The target is a DsbA family protein from Streptomyces.

Target sequence: MSDSDISPAVLDVWCELQCPDCHQSLDDIRALRARYGDRLEIRLRHFPLEKHKHSYAAAQAAEEAAEQGKGWEYAEAVLARTEELGARGEQVLVAVAKELGLDAEEVDTALIDGRHMLIVDADQAEGKAIGVTGTPTYVIGGERLDGGKSQEGLRERIAEIADRLLAG

Starting binder sequence: NLSPEVQKRLDEFTAYLKEQGIKYDDYSDHEKDAAIYFLERGASPEQALANIQKYIEEAKALLQ

The two are predicted to dock like this:
Amino acid sequence: MSDSDISPAVLDVWCELQCPDCHQSLDDIRALRARYGDRLEIRLRHFPLEKHKHSYAAAQAAEEAAEQGKGWEYAEAVLARTEELGARGEQVLVAVAKELGLDAEEVDTALIDGRHMLIVDADQAEGKAIGVTGTPTYVIGGERLDGGKSQEGLRERIAEIADRLLAG
Amino acid sequence: NLSPEVQKRLDEFTAYLKEQGIKYDDYSDHEKDAAIYFLERGASPEQALANIQKYIEEAKALLQ
Repeated sequence: MSDSDISPAVLDVWCELQCPDCHQSLDDIRALRARYGDRLEIRLRHFPLEKHKHSYAAAQAAEEAAEQGKGWEYAEAVLARTEELGARGEQVLVAVAKELGLDAEEVDTALIDGRHMLIVDADQAEGKAIGVTGTPTYVIGGERLDGGKSQEGLRERIAEIADRLLAG
Repeated sequence: NLSPEVQKRLDEFTAYLKEQGIKYDDYSDHEKDAAIYFLERGASPEQALANIQKYIEEAKALLQ
């Protein structure tokens, strides 16, 4: 049995890109990525919040960035600038794309024509259906773990579940 | 509450829809949300309708 026949464990992270708690969670995500490499697929799942004026647009921009090959890089860069995004609006989303070497005009066009609305809406609907009420929320091995300000033990609990799935 | 500018664009959009035989009030909540999204970004009535129709068509394709 080759390694290509074994599916990775999957960690879904419901997140929105104006959320300070999602920004803080990046340390845990980076640590998990470093620990498991390709054995753990970490997926960004969109959960824009109405209280955050630009989170819906930011999710669509992240989908366009993912199509251009830098989805997580883009999401992390936007999360590092949540105050600026709140103050300056969608122009920050285009600026981040330029800084990362993406086709920033295509990001702007994607926001105008709404081409990623369906993907974002579908993620949010799935999140609601499984009980997501806030961000970040993690799902791994069928278990939902409610995140927030970095809580002691959350990374270790995710790792416990990942280890069980991979030993399987 | 919509800004006065967005409300004005919504009134224009609603009038355009009426000319096309469409009642804005018959739009689902989702379609109304999409309309506001595009009007906030300066879409003309024709462009907003086209974008909403494309979204609906893509959603139908996904569900098949």

All structures and binding effects described here are computed estimates that await experimental confirmation.

The first mutant carried A43N, and no effect on affinity was predicted. In the starting design, which served as the template, A43 sat in a binder loop without steady contact with the target. The asparagine formed a hydrogen bond to the backbone of target I112, and binder N51 settled against target D113. A new hydrogen bond may only repay the cost of taking its partners out of water, which could explain the tie. The template was kept.

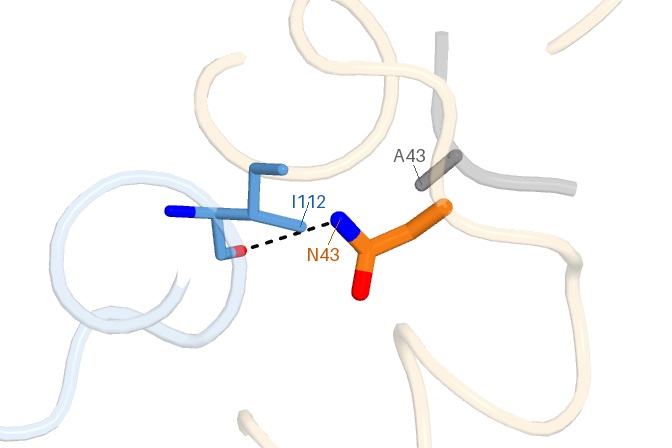
The A43N edit beside target I112, with the old side chain in gray, the new one in orange and target residues in blue. The close-ups each come from a single predicted structure, whose polar contacts are dashed; some don't hold up in repeat predictions, and the text doesn't count them.

The F38N mutant, modelled with the target, appeared to be a far weaker binder. F38, on the binder's second helix, had lain against target D113, G114 and M117, but with asparagine there the binder could not be placed reliably. Glycine leaves its backbone exposed for a flat ring to cover, and a small polar amide was probably a poor substitute.

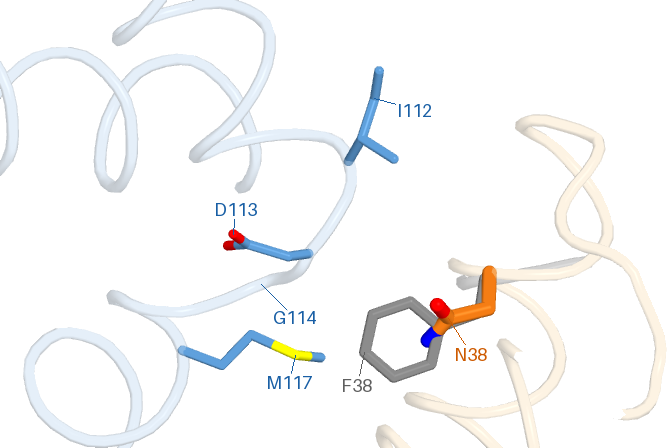
F38N laid onto the template's pose, with target I112, D113, G114 and M117.

Swapped into the template, Y55L impaired predicted binding. From the binder's third helix, Y55 had packed against target M117 and L118 while hydrogen bonding to D121. Leucine retained only M117. Binder L62 also lost its contact with target L118, although binder F38 picked up target I112. The tyrosine seemed to suit this spot by offering both a ring for the nonpolar residues and a hydroxyl for the carboxylate.

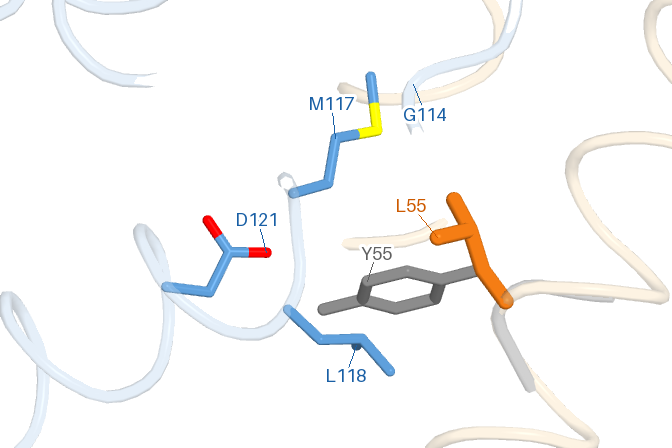
Y55L with target G114, M117, L118 and D121.

Following A59W, the target was expected to be bound about as well as by the template. A59, also on the third helix, had only grazed target L118, whereas tryptophan spread over L118, D121 and A122. Binder E58 gained contact with L118 too, but binder Y55 lost it. The large ring may have traded existing packing for new packing, and it was not retained.

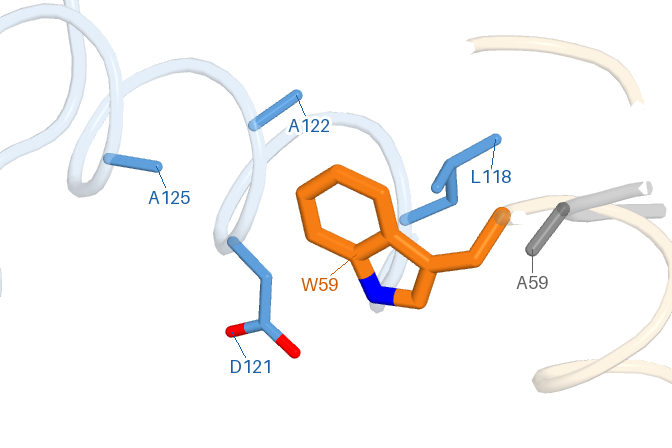
A59W with target L118, D121, A122 and A125.

Within the binder, Y37L/F38M/R41Y/E58Y sharply decreased predicted affinity. On the second helix, Y37 had packed against target Y56 and M117 and hydrogen bonded to Q60 and the backbone of L111. Nearby, binder R41 had formed a salt bridge with target E90, while binder E58 only brushed target L118. The mutant had no dependable binding pose. It gave up the rings at 37 and 38 and the charge at 41 together, so no single edit could be blamed.

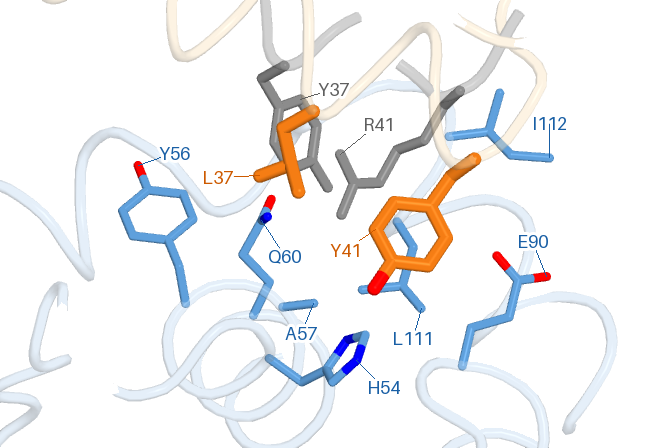
R41Y and Y37L from the combined mutant, with target Y56, Q60, E90, L111 and their neighbours.

With Y37A in place, the binder was predicted to bind far worse, and its position on the target became uncertain. A methyl group can neither span target Y56 and M117 nor hydrogen bond to Q60 and L111. So large an effect from one truncation suggested that binder position 37 anchored the interface.

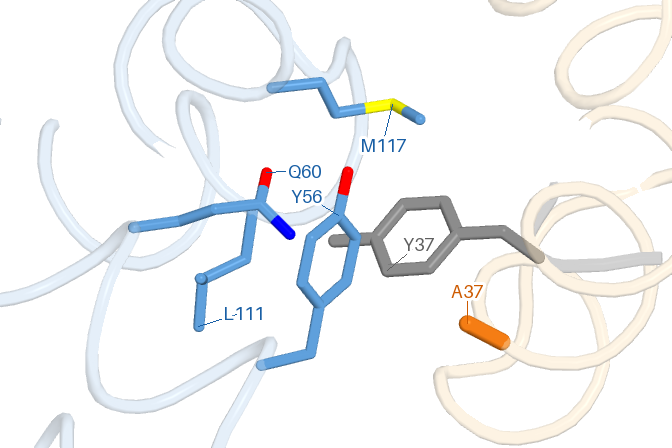
Y37A with target Y56, Q60, L111 and M117.

The predicted effect of Y37W/R41K/N51T/A59M on affinity was strongly detrimental. These edits changed the binder's anchoring tyrosine, its salt bridge partner for target E90, and two third-helix residues at the fringe, N51 near target I112 and D113, and A59 near target L118. Tryptophan remained aromatic and lysine remained positive, yet no reliable complex emerged. Without a pose, there were no contacts to show which edit, or which combination, was responsible.

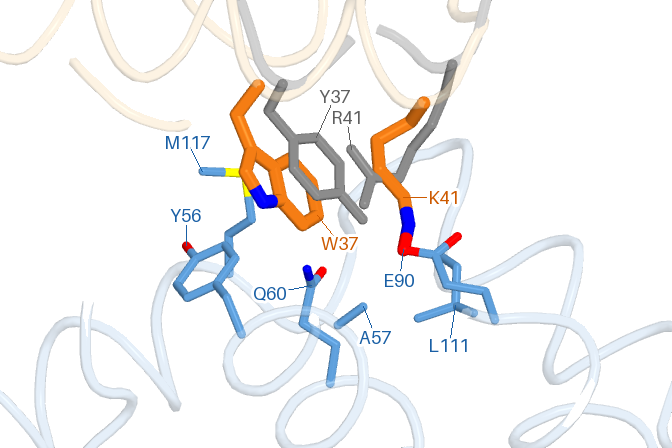
Y37W and R41K from the combined mutant, with target Y56, A57, Q60, E90, L111 and M117.

Modelled with the target, the Y37H mutant looked like a much weaker binder. The tyrosine's contacts with target Y56, Q60, L111 and M117 gave way to an uncertain pose. Histidine is aromatic and can hydrogen bond, but its ring was probably too small and polar to fill the site.

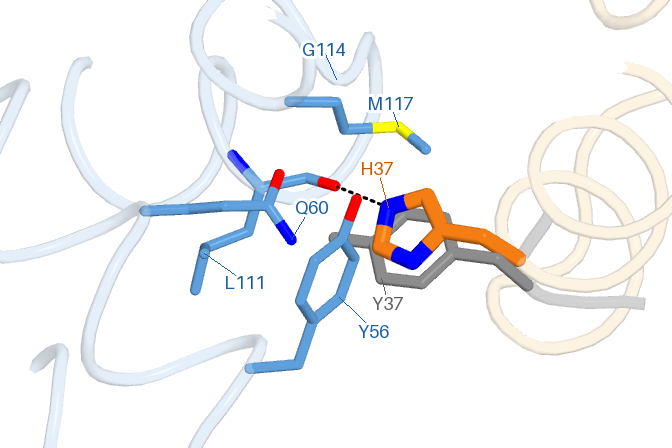
Y37H with target Y56, Q60, L111, G114 and M117.

Introducing E58V into the template weakened predicted binding. The binder's glutamate had hardly reached target L118, and valine packed against it, so the contacts did not explain the decline. One possibility is that valine, which branches close to the backbone, was less comfortable in the third helix.

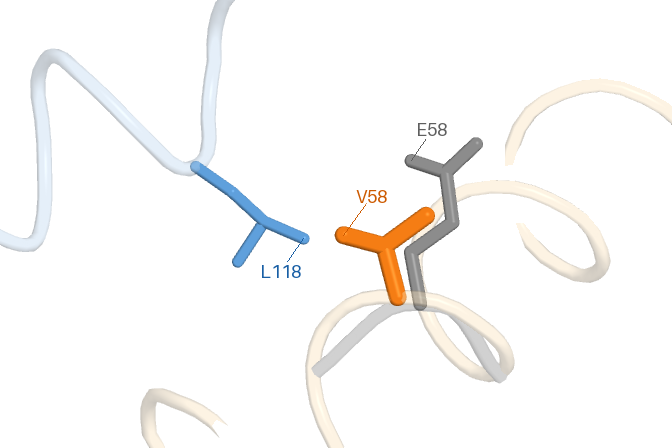
E58V with target L118.

After F38V, the target was predicted to be bound less well than by the template. Valine only skimmed target D113, G114 and M117, which the phenylalanine had covered, along with I112. The surrounding contacts shifted: the hydrogen bond to the target's L111 backbone passed from binder Y37 to R41, binder Q47 met target D113, and binder N51 bonded to the D113 backbone. These gains apparently did not replace the ring. With both asparagine and valine falling short, position 38 seemed to need a broad nonpolar surface.

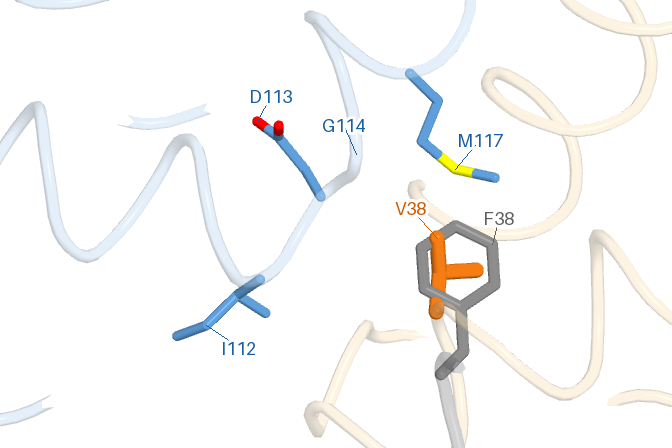
F38V with target I112, D113, G114 and M117.

The Y37N/R41H/A59K/L62M edits greatly lowered the binder's computed affinity, leaving no trustworthy pose. They removed the ring at 37, replaced the partner of target E90 with a mostly uncharged histidine, and altered two binder residues facing target L118, against which L62 had packed. Losing the tyrosine was a likely contributor, given the earlier single mutants, but the effects could not be separated.

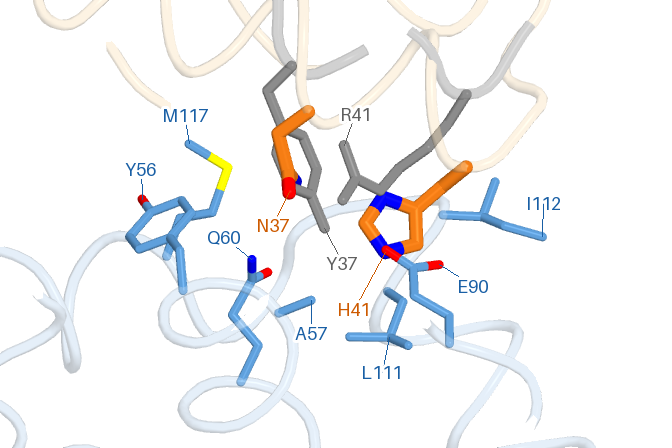
Y37N and R41H from the combined mutant, with target Y56, Q60, E90, L111, M117 and their neighbours.

With V6L in place, the binder was expected to bind much as before. Position 6 lay on the binder's first helix, where neither valine nor leucine made lasting contact with the target. The extra carbon apparently mattered little there, and the starting design remained the template.

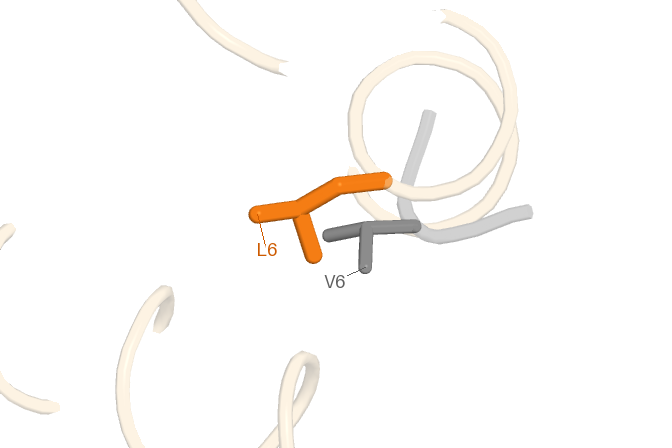
V6L, with no target residue close enough to be drawn.

The computed effect of Y37L alone was severely detrimental to affinity. The binder again lacked a settled pose, so this edit would have been enough to undermine the earlier combination that contained it. Leucine is nonpolar, but it has neither a flat face for target Y56 and M117 nor a polar group for Q60 and L111. Hydrophobicity alone seemed insufficient.

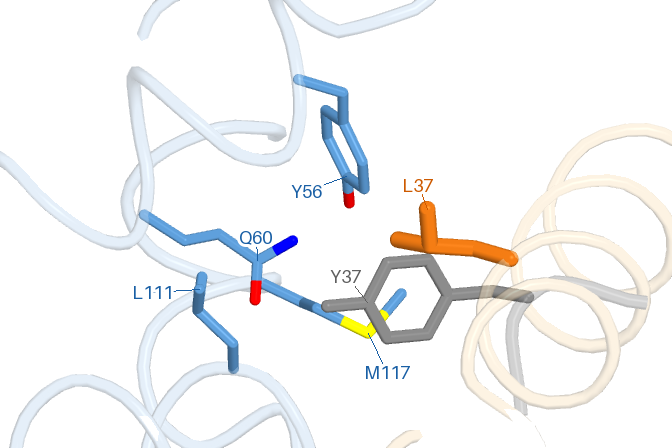
Y37L with target Y56, Q60, L111 and M117.

The Y37W mutant, modelled in complex with the target, appeared to be a stronger binder. Tryptophan kept the packing on target Y56 and M117 and extended it to A57, Q60 and L111. The hydrogen bond to Q60 disappeared, but one to the L111 backbone remained, presumably through the indole NH. Binder A34 also came to rest against target M117. The larger ring probably filled the site more completely while still supplying a donor. Its poor showing in Y37W/R41K/N51T/A59M therefore seemed to depend on the accompanying edits. Y37W became the new template.

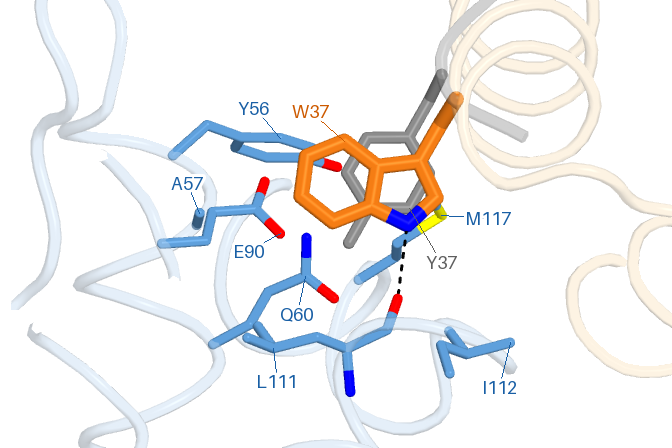
Y37W with target Y56, A57, Q60, E90, L111, I112 and M117.

Swapped into this template, R41K/E58L/A59L/L62Y impaired predicted binding. Binder K41 preserved the salt bridge with target E90 and added packing on I112. On the third helix, L58 stayed at the margin of target R115 and L118, L59 packed on L118 as the alanine now did, and Y62 reached A122 as well as L118. No contact was evidently lost, leaving the decline unexplained, and the edits were discarded.

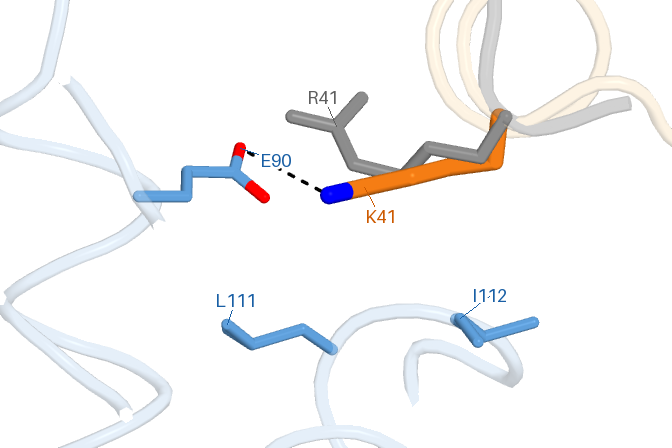
R41K from the combined mutant, with target E90, L111 and I112.

Following N51R, the target was predicted to be bound better than by the template. The binder's asparagine had made only glancing contact with target I112 and D113, whereas the longer arginine packed against D113. A positive charge beside that acidic residue may have helped, although no salt bridge was modelled. N51R joined Y37W in the template.

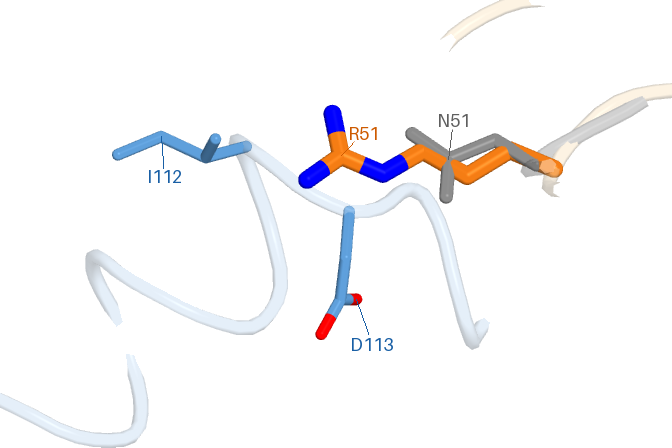
N51R with target I112 and D113.

Within the binder, L62Y left predicted affinity essentially unchanged. In this template L62 only lightly touched target L118 and A122, and tyrosine packed against both. As with A59W, an aromatic ring on this part of the third helix added contact without an evident benefit, perhaps because it lay at the edge of the interface. The leucine stayed.

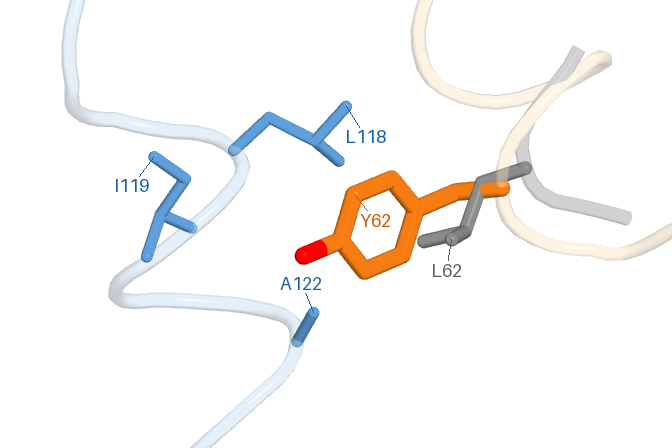
L62Y with target L118, I119 and A122.

With H30K/A34L/A43N/E58Q in place, the binder was predicted to bind the target better. On the second helix, H30 had simply rested against target D121, while lysine formed a salt bridge with it and a hydrogen bond to target Y56. L34 offered a larger nonpolar side chain to target M117, which the alanine had already touched. N43 again bonded to the target's I112 backbone, binder R41 gained packing on I112, and Q58 remained on the outskirts of target L118. The new charge pair was an appealing explanation, particularly as A43N alone had been neutral in the starting design, but no mutant isolated it. All four edits entered the template.

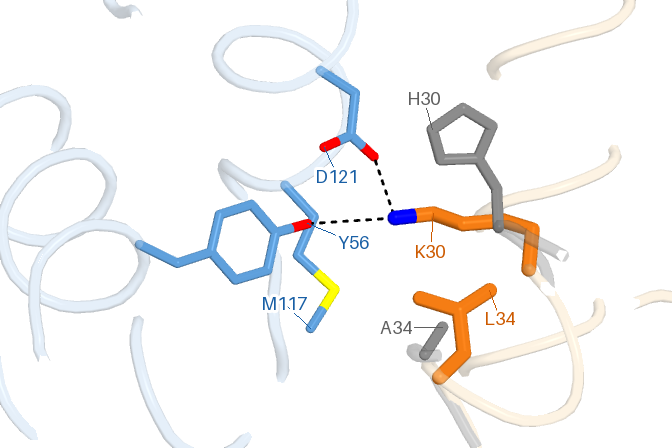
H30K and A34L from the combined mutant, with target Y56, M117 and D121.

The predicted effect of W37F on affinity was detrimental. Phenylalanine still packed against target Y56 and M117, but it lost the tryptophan's contacts with A57, Q60 and L111, including the backbone hydrogen bond. A smaller ring without a donor seemed able to do only part of the job, and W37 was kept.

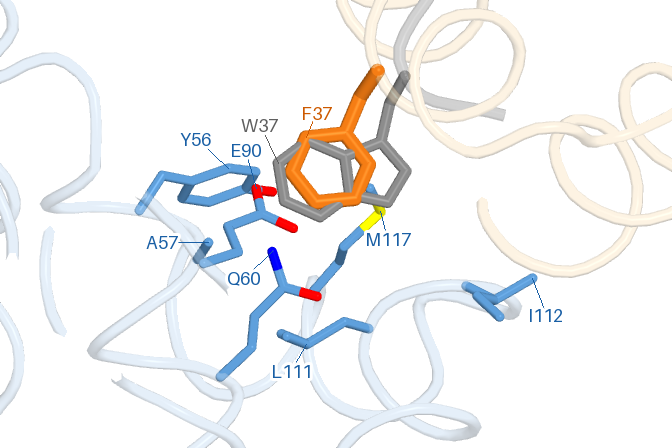
W37F with target Y56, A57, Q60, E90, L111, I112 and M117.

The best design overall thus carried H30K/A34L/Y37W/A43N/N51R/E58Q. Its interface was modelled with confidence, and it was predicted to bind far better than the starting design.

Final binder sequence: NLSPEVQKRLDEFTAYLKEQGIKYDDYSDKEKDLAIWFLERGNSPEQALARIQKYIEQAKALLQ

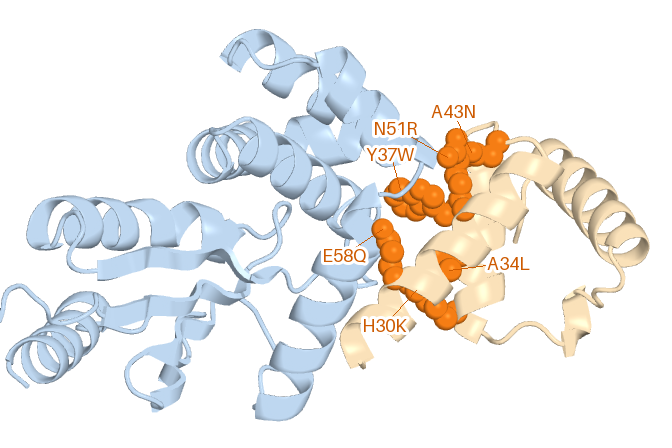
The whole final complex, with the target in pale blue, the binder in pale orange and the side chains that differ from the start as orange spheres.

Against this target, the predictions favored aromatic binder residues gathered around target M117. Position 37 did best with tryptophan, a large ring that reached target Y56, A57 and Q60 and hydrogen bonded to the L111 backbone. Position 38 preferred phenylalanine over target G114, and position 55 preferred tyrosine, which combined packing on target M117 and L118 with a hydrogen bond to D121. Around this core, the favored design placed positive side chains near the target's acids: R51 by D113, R41 by E90 and K30 by D121. Only R51 was tested alone, and L34, N43 and Q58 were likewise supported only as part of a group.

The predictions argued against smaller or nonaromatic side chains at binder positions 37, 38 and 55, and against valine at 58. They gave no reward for larger rings at 59 or 62, where extra contact with the target left computed binding about the same.